# Nanobody variants against the toxin RelE

Target, addiction module toxin RelE: MFVLKPTNQFDKDIKLMKKRSAKNINLIKDFLFKLEIDGVSGIDKKHRPHKLVGNYKDNWEAHIKPDLLIIWFEITEEKEIILLRVGTHSDLF

Starting nanobody, numbered sequentially along its chain: QLQLVESGGGLVQAGGSMRLSCAASRNIASDIMGWHRQAPGKQRELVAKIYSGSTLYADSVKGRFTISRDNTKNTVYLQMNSLKVEDTAVYYCAAQIYYEWVDYWGQGTQVTVSS

Modelled complex:
Amino acid sequence: MFVLKPTNQFDKDIKLMKKRSAKNINLIKDFLFKLEIDGVSGIDKKHRPHKLVGNYKDNWEAHIKPDLLIIWFEITEEKEIILLRVGTHSDLF
Amino acid sequence: QLQLVESGGGLVQAGGSMRLSCAASRNIASDIMGWHRQAPGKQRELVAKIYSGSTLYADSVKGRFTISRDNTKNTVYLQMNSLKVEDTAVYYCAAQIYYEWVDYWGQGTQVTVSS
Repeated sequence: MFVLKPTNQFDKDIKLMKKRSAKNINLIKDFLFKLEIDGVSGIDKKHRPHKLVGNYKDNWEAHIKPDLLIIWFEITEEKEIILLRVGTHSDLF
Repeated sequence: QLQLVESGGGLVQAGGSMRLSCAASRNIASDIMGWHRQAPGKQRELVAKIYSGSTLYADSVKGRFTISRDNTKNTVYLQMNSLKVEDTAVYYCAAQIYYEWVDYWGQGTQVTVSS
């Protein structure tokens, strides 16, 4: 089991998503619940979890749906996950 | 606005069973519901969570405790089997709107396990 720790930016991303789409909030909660269980190992491969390069080096990314992305960092020895970003491609890049 | 009221706590002998209930004042189908506990002199710790057909347990209670819910009654349950003295604590019902923190707490119900 992992402890999820959102950043201030993740909280801002969530607030924006709440204004846009209740459906996306429910998808994010479902994804986060699975992350809490087993981290990236608990994520269905259809979400294409992978490590990023460049400015987000060593961070994980997955597609909750085609244009809903989530970025996080795992501290495996501490059983912690830092939630970095969530949003559309336009929101994040 | 959400109110949570726990019931079912009390005194039980080690090896016994007990079922806690948490009544919610509104529909909870979209919330992450859970049980936490606080033993004397210790920090509050997660016991179990339930969301969207999935459950999650602390290692110390896996195989002994079962979280469930009945959305038609807006109620969450904790079935506690094979109780140990170290399970003695105040048990709190919790609701999370987001993952970072508990948004709503119940008042708690005491569970005391005697040897």

All structures and effects described here are predictions from a structural model, plausible but not verified by measurement.

## Round 1: L56I

The starting nanobody is the first reference. Its L56, in CDR2, rests against target M1, F33, E36 and I37. With L56I, the binder is predicted to be on par with the reference.

Isoleucine reaches the same target residues, which suggests that this mostly nonpolar patch is indifferent to where the side chain branches. The reference keeps L56.

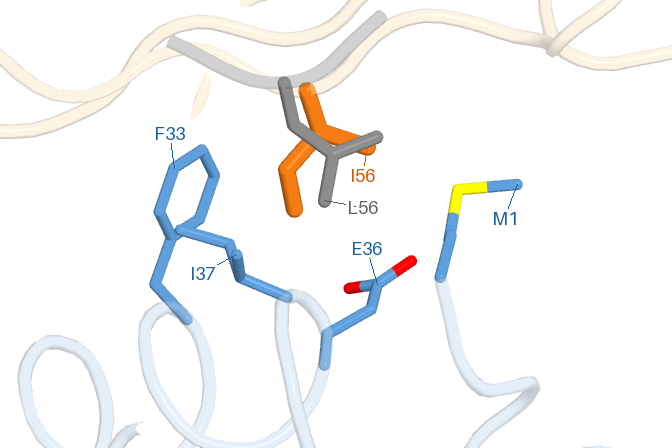
L56I beside target M1, F33, E36 and I37, with the old side chain in gray, the new one in orange and target residues in blue. In every panel, a dashed line is a polar contact in that particular model; the text goes by what most predictions agree on, which may be fewer bonds.

## Round 2: Y51S

Binder Y51, in CDR2, lies along a target helix at K29, D30 and F33. Y51S is predicted to weaken binding.

The variant cannot be placed reliably on the target, so its contacts are unknown. Serine is probably too small to cover the helix surface that the ring occupies. Y51 stays.

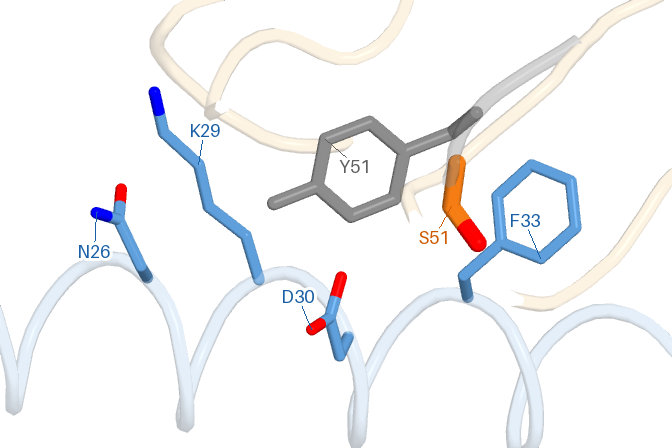
Y51S with target N26, K29, D30 and F33.

## Round 3: L56N

This substitution puts an amide where binder L56 meets target M1, F33, E36 and I37. Once L56N is made, the binder is expected to grip the target more loosely than the reference does.

No dependable bound structure emerges. Asparagine is close to leucine in size, and isoleucine is tolerated, so polarity in a greasy patch is the likely cost. The substitution is dropped.

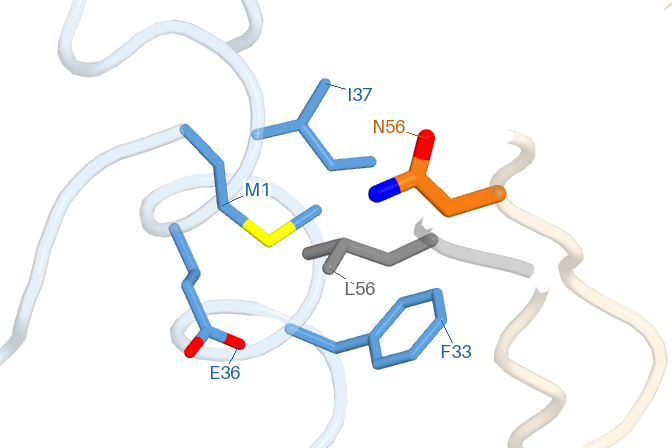
L56N with target M1, F33, E36 and I37.

## Round 4: Y51H+Y99F

Binder Y51 covers target K29, D30 and F33, while Y99, in CDR3, touches target L4, L32, F33 and E36. When Y51H+Y99F is introduced into the reference, predicted binding improves.

The nanobody shifts on the target. H51 keeps the tyrosine's neighbors and adds a hydrogen bond to target D30. F99 occupies a different site, among target F10, I14, I25, I28, K29 and L32. Binder Y98 leaves target K18 and now lies against target L4 and K29, and binder Q96 gains a hydrogen bond to target E36. Binder I32 and L56 lose touch with target K29 and E36, respectively.

Without a hydroxyl, the ring at 99 may settle more easily among nonpolar helix residues, and the histidine's hydrogen bond may also help, but the two effects cannot be separated. This variant becomes the reference.

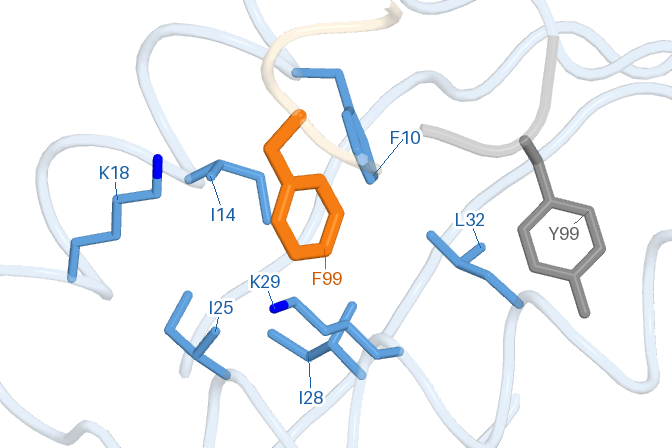
Y99F, with the old binder laid onto the new pose, among target F10, I14, K18, I25, I28, K29 and L32.

## Round 5: S30T+T55A

Binder S30, in CDR1, has a backbone hydrogen bond with target K29, and T55, in CDR2, only grazes target F33. Carrying S30T+T55A, the nanobody is predicted to be about as strong a binder as the reference.

T30 preserves the hydrogen bond, and A55 makes no lasting contact. Neither side chain appears to contribute much, and neither substitution is kept.

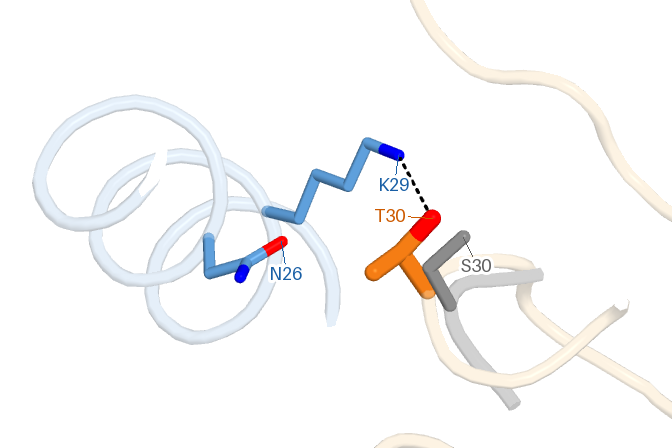
S30T with target N26 and K29.

## Round 6: H51R+Y98N

Binder H51 sits on target K29, D30 and F33, hydrogen bonding to D30. Binder Y98, in CDR3, lies against target L4, K29, L32 and F33, with hydrogen bonds to E36 and to the backbone of L32 and F33. In the model, H51R+Y98N makes the nanobody bind worse.

The binding geometry changes. R51 forms a salt bridge with target D30 and still meets K29 and F33, but N98 merely brushes target K18. Binder S30 and Q96 lose their hydrogen bonds, F99 loses target I28, and binder E100 approaches the like-charged target D11. In return, binder L56 reaches target E36 and binder I97 gains a backbone hydrogen bond with target K29. Losing the tyrosine's network plausibly outweighs these gains, though arginine may share the blame. The reference stands.

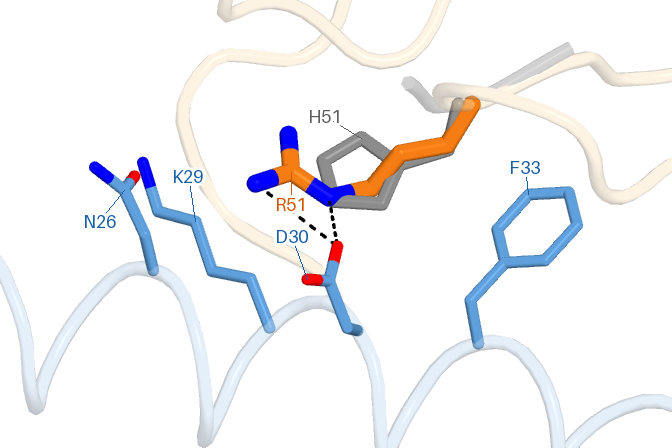
H51R with target N26, K29, D30 and F33.

## Round 7: K49F+F99D

Binder K49, in CDR2, touches target M1 and F33 and forms a salt bridge with E36. Binder F99 is nested among target F10, I14, I25, I28, K29 and L32. The computed outcome for K49F+F99D is a binder far looser than the reference.

The model settles on no trustworthy complex. Burying a carboxylate in the nonpolar site around position 99 should be costly, while phenylalanine at 49 removes a salt bridge and adds bulk. Either or both could be responsible, and the pair is discarded.

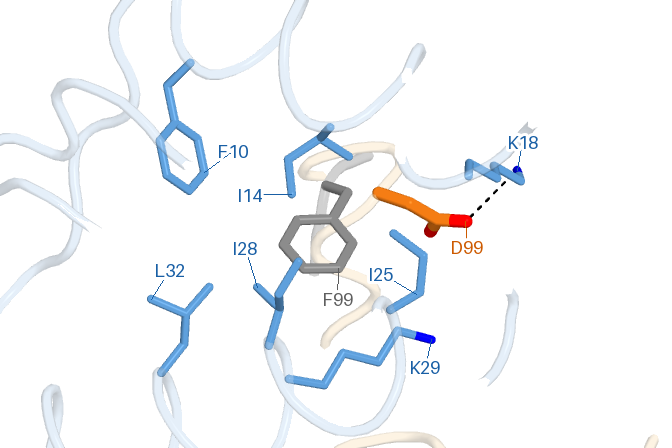
F99D with target F10, I14, K18, I25, I28, K29 and L32.

## Round 8: S30T

Binder S30, with its backbone hydrogen bond to target K29, now changes alone. S30T has essentially no effect on predicted binding.

T30 makes the same bond, as is reasonable for a main-chain interaction that an added methyl group need not disturb. The reference retains S30.

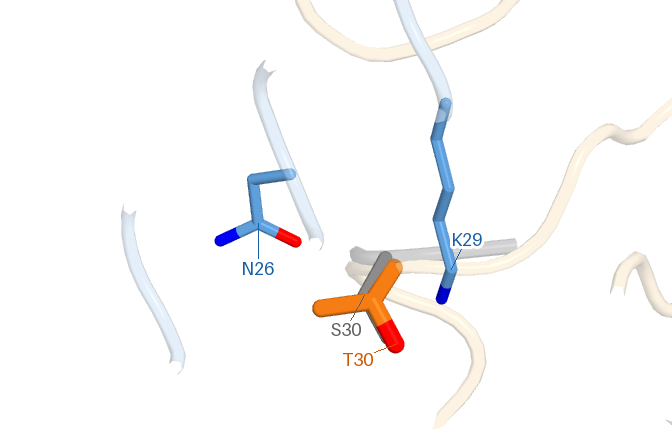
S30T beside target N26 and K29.

## Round 9: Y98V

Binder Y98 spans target L4, K29, L32 and F33 and hydrogen bonds to both E36 and the helix backbone. Once Y98V is made, the binder is expected to hold the target far more loosely than the reference does.

Where the variant would sit is uncertain. Valine has neither the ring's reach nor its hydroxyl, so this site probably needs more than a nonpolar side chain. That also fits the decline in round 6. Y98 remains.

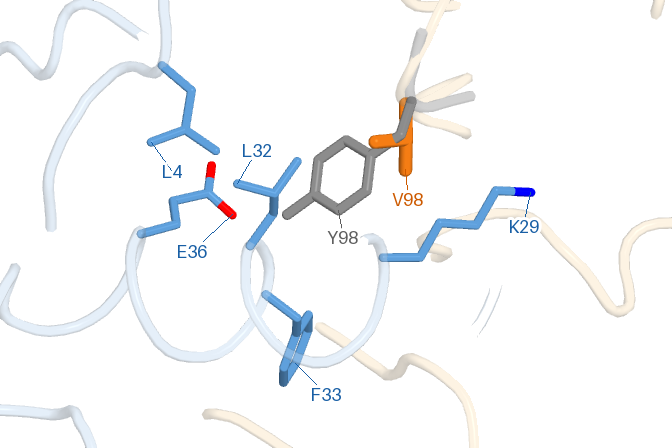
Y98V with target L4, K29, L32, F33 and E36.

## Round 10: H51D+S54Y

Binder H51 contacts target K29 and F33 and hydrogen bonds to D30, while S54, also in CDR2, leans on target F33. When H51D+S54Y is introduced, modelled binding declines.

The structure is too uncertain to read contacts from. Aspartate at 51 would face the like charge of target D30, and tyrosine at 54 might crowd target F33, but neither is tested alone. Both are set aside.

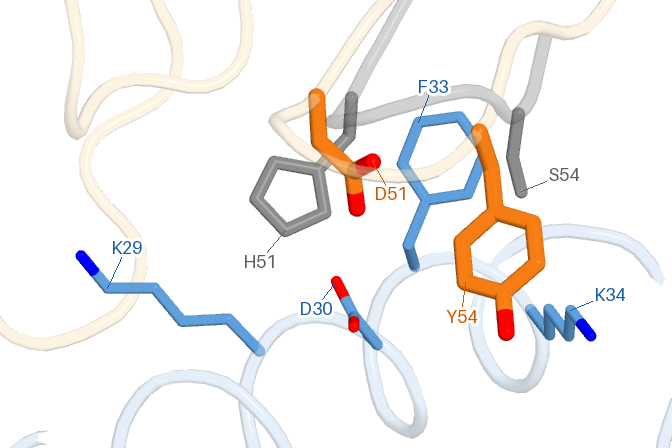
H51D+S54Y with target K29, D30, F33 and K34.

## Round 11: S30T+K49D

Binder S30 has its backbone bond to target K29, and binder K49 pairs with target E36 while touching M1 and F33. Carrying S30T+K49D, the nanobody is predicted to be a weaker binder than the reference.

No reliable placement is obtained. Since S30T alone is neutral, K49D is the likely cause: aspartate lacks lysine's long nonpolar stem and would bring a negative charge near target E36. The reference is unchanged.

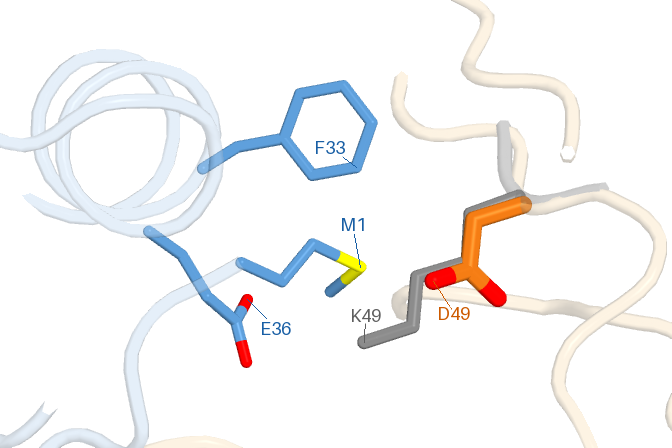
K49D with target M1, F33 and E36.

## Round 12: L56F

In the current reference, binder L56 touches target M1 and I37. L56F makes the nanobody bind better, according to the prediction.

F56 lies against target F33 and I37. A broader nonpolar surface probably covers this patch more fully, in keeping with the earlier neutral isoleucine and unfavorable asparagine. L56F joins Y51H+Y99F in the reference.

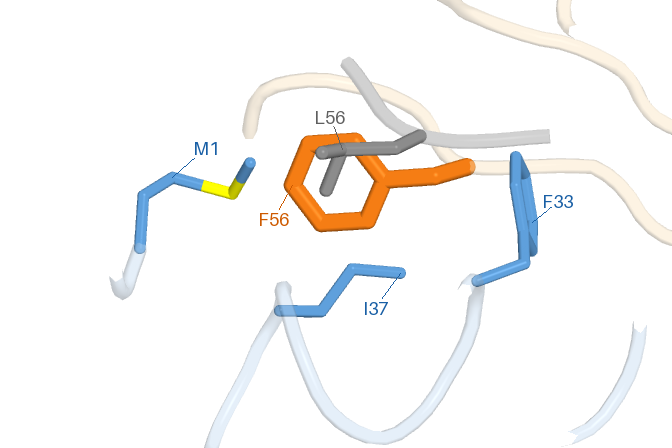
L56F with target M1, F33 and I37.

## Round 13: I50L

Binder I50, in CDR2, has only glancing contact with target F33. The I50L variant is computed to be about level with the reference.

L50 is just as marginal to the interface, so exchanging these similar side chains presumably changes little for the target. I50 is retained.

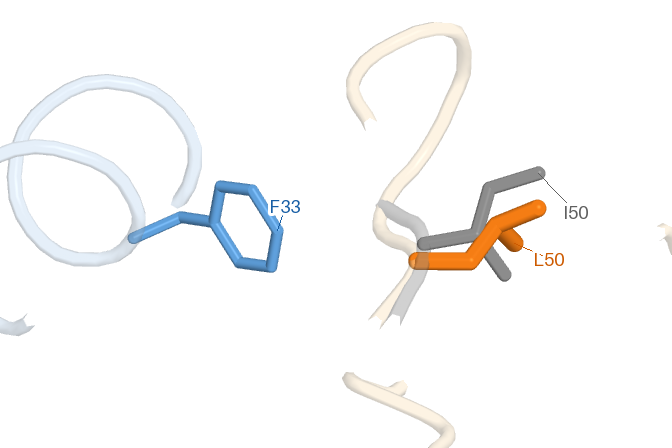
I50L with target F33.

## Round 14: K49L

Binder K49 now rests on target F33 and keeps its salt bridge with E36. K49L is predicted to improve binding.

L49 contacts target M1 and F33. The salt bridge is gone, as is the backbone bond between binder S30 and target K29. A charged pair must repay the cost of shedding water, so a snug nonpolar contact may simply be worth more here. K49L is carried into the reference.

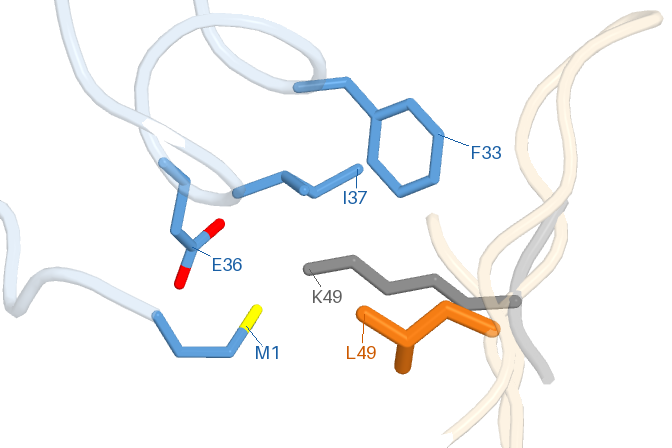
K49L with target M1, F33, E36 and I37.

## Round 15: L49Y

Binder L49 sits against target M1 and F33. Once L49Y is made, the expected grip on the target is much looser than that of the reference.

Y49 touches the same residues, so its own contacts do not explain the drop. Elsewhere, binder H51 and S54 lose target F33 and binder F99 loses target F10, although binder F56 picks up F33 and S30 recovers its backbone bond. The large, rigid ring may push neighboring contacts out of alignment. The reference keeps L49.

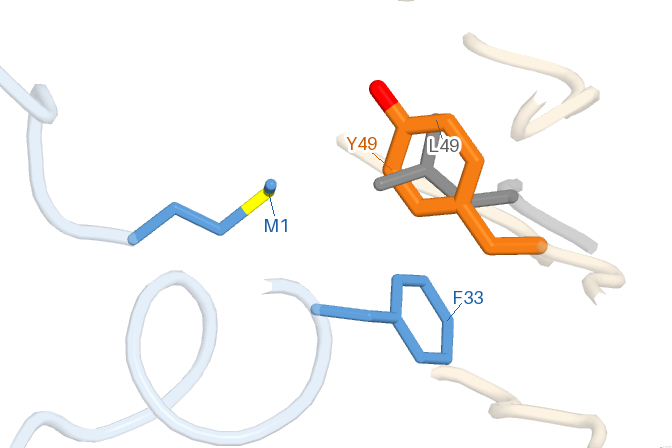
L49Y with target M1 and F33.

## Round 16: W101R

Binder W101, in CDR3, covers target P6, F10 and L83 and hydrogen bonds to D11. When W101R is introduced, predicted binding falls steeply.

R101 keeps only the contact with target P6 and forms no salt bridge with D11, while binder H51 loses its packing against target D30. A flexible, charged side chain apparently cannot replace the indole, which offers a broad nonpolar face and a well-placed donor together. W101 stays.

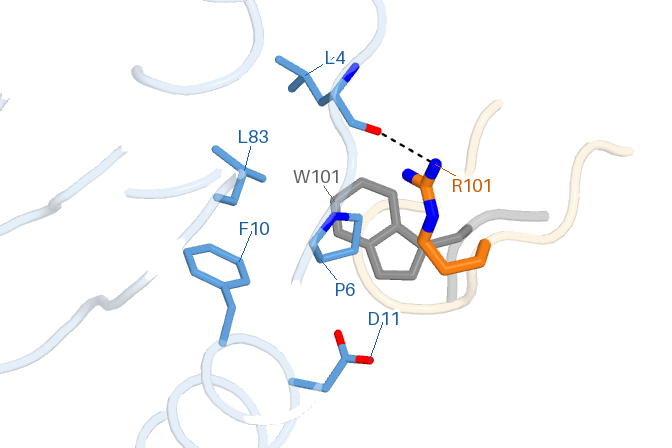
W101R with target L4, P6, F10, D11 and L83.

## Round 17: S54D+Q96H

Binder S54 touches target F33 and hydrogen bonds to K34, while Q96, in CDR3, now only skims target E36. Carrying S54D+Q96H, the nanobody is predicted to be a stronger binder than the reference.

D54 remains against target F33 and forms a salt bridge with K34, and H96 has no persistent contact. The new charge pair is a plausible explanation, but without either single substitution an indirect effect of H96 cannot be excluded. Both enter the reference.

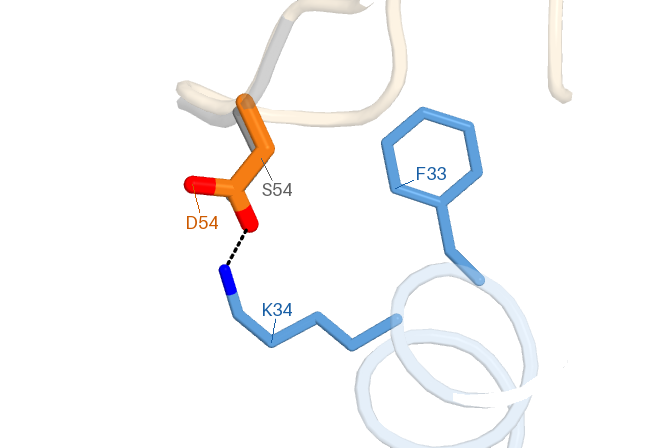
S54D with target F33 and K34.

## The highest-ranked design

The best variant combines K49L+Y51H+S54D+L56F+Q96H+Y99F. It is predicted to bind far better than the start, and its interface is modelled with confidence.

Final sequence: QLQLVESGGGLVQAGGSMRLSCAASRNIASDIMGWHRQAPGKQRELVALIHSGDTFYADSVKGRFTISRDNTKNTVYLQMNSLKVEDTAVYYCAAHIYFEWVDYWGQGTQVTVSS

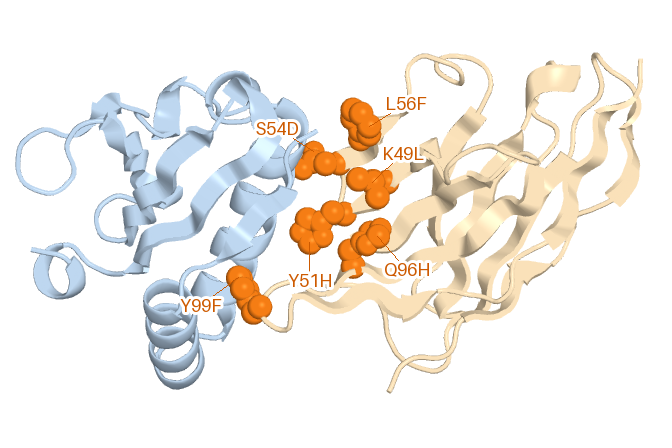
The whole final complex, with the target in pale blue, the binder in pale orange and side chains that differ from the start as orange spheres.

## What RelE wants from a binder

The predictions favor aromatic anchors in CDR3. Binder F99 fills a largely nonpolar site formed by target F10, I14, K18, I25, I28, K29 and L32. Binder Y98 combines ring packing with hydrogen bonds to target E36 and the helix backbone, and binder W101 covers target L4, P6 and L83 while bonding to D11. Single substitutions support the importance of 98 and 101, whereas the evidence for 99 comes from paired changes.

In CDR2, they favor nonpolar side chains fitted to target M1, F33 and I37: leucine at 49 and the larger phenylalanine at 56, with binder I32 and framework L46 bordering the same patch. Polar partners sit alongside, with binder H51 and S52 hydrogen bonding to target D30 and binder D54 pairing with target K34. Modest changes at binder positions 30, 50 and 55 make little predicted difference.

The predictions argue against tyrosine or aspartate at binder position 49, serine at 51, asparagine at 56, valine at 98 and arginine at 101. Aspartate at 51 or 99 is also suspect, though each appears only in a pair. Overall, the favored binder covers RelE's nonpolar surface with side chains of suitable size and reserves polar groups for places where a partner is within reach.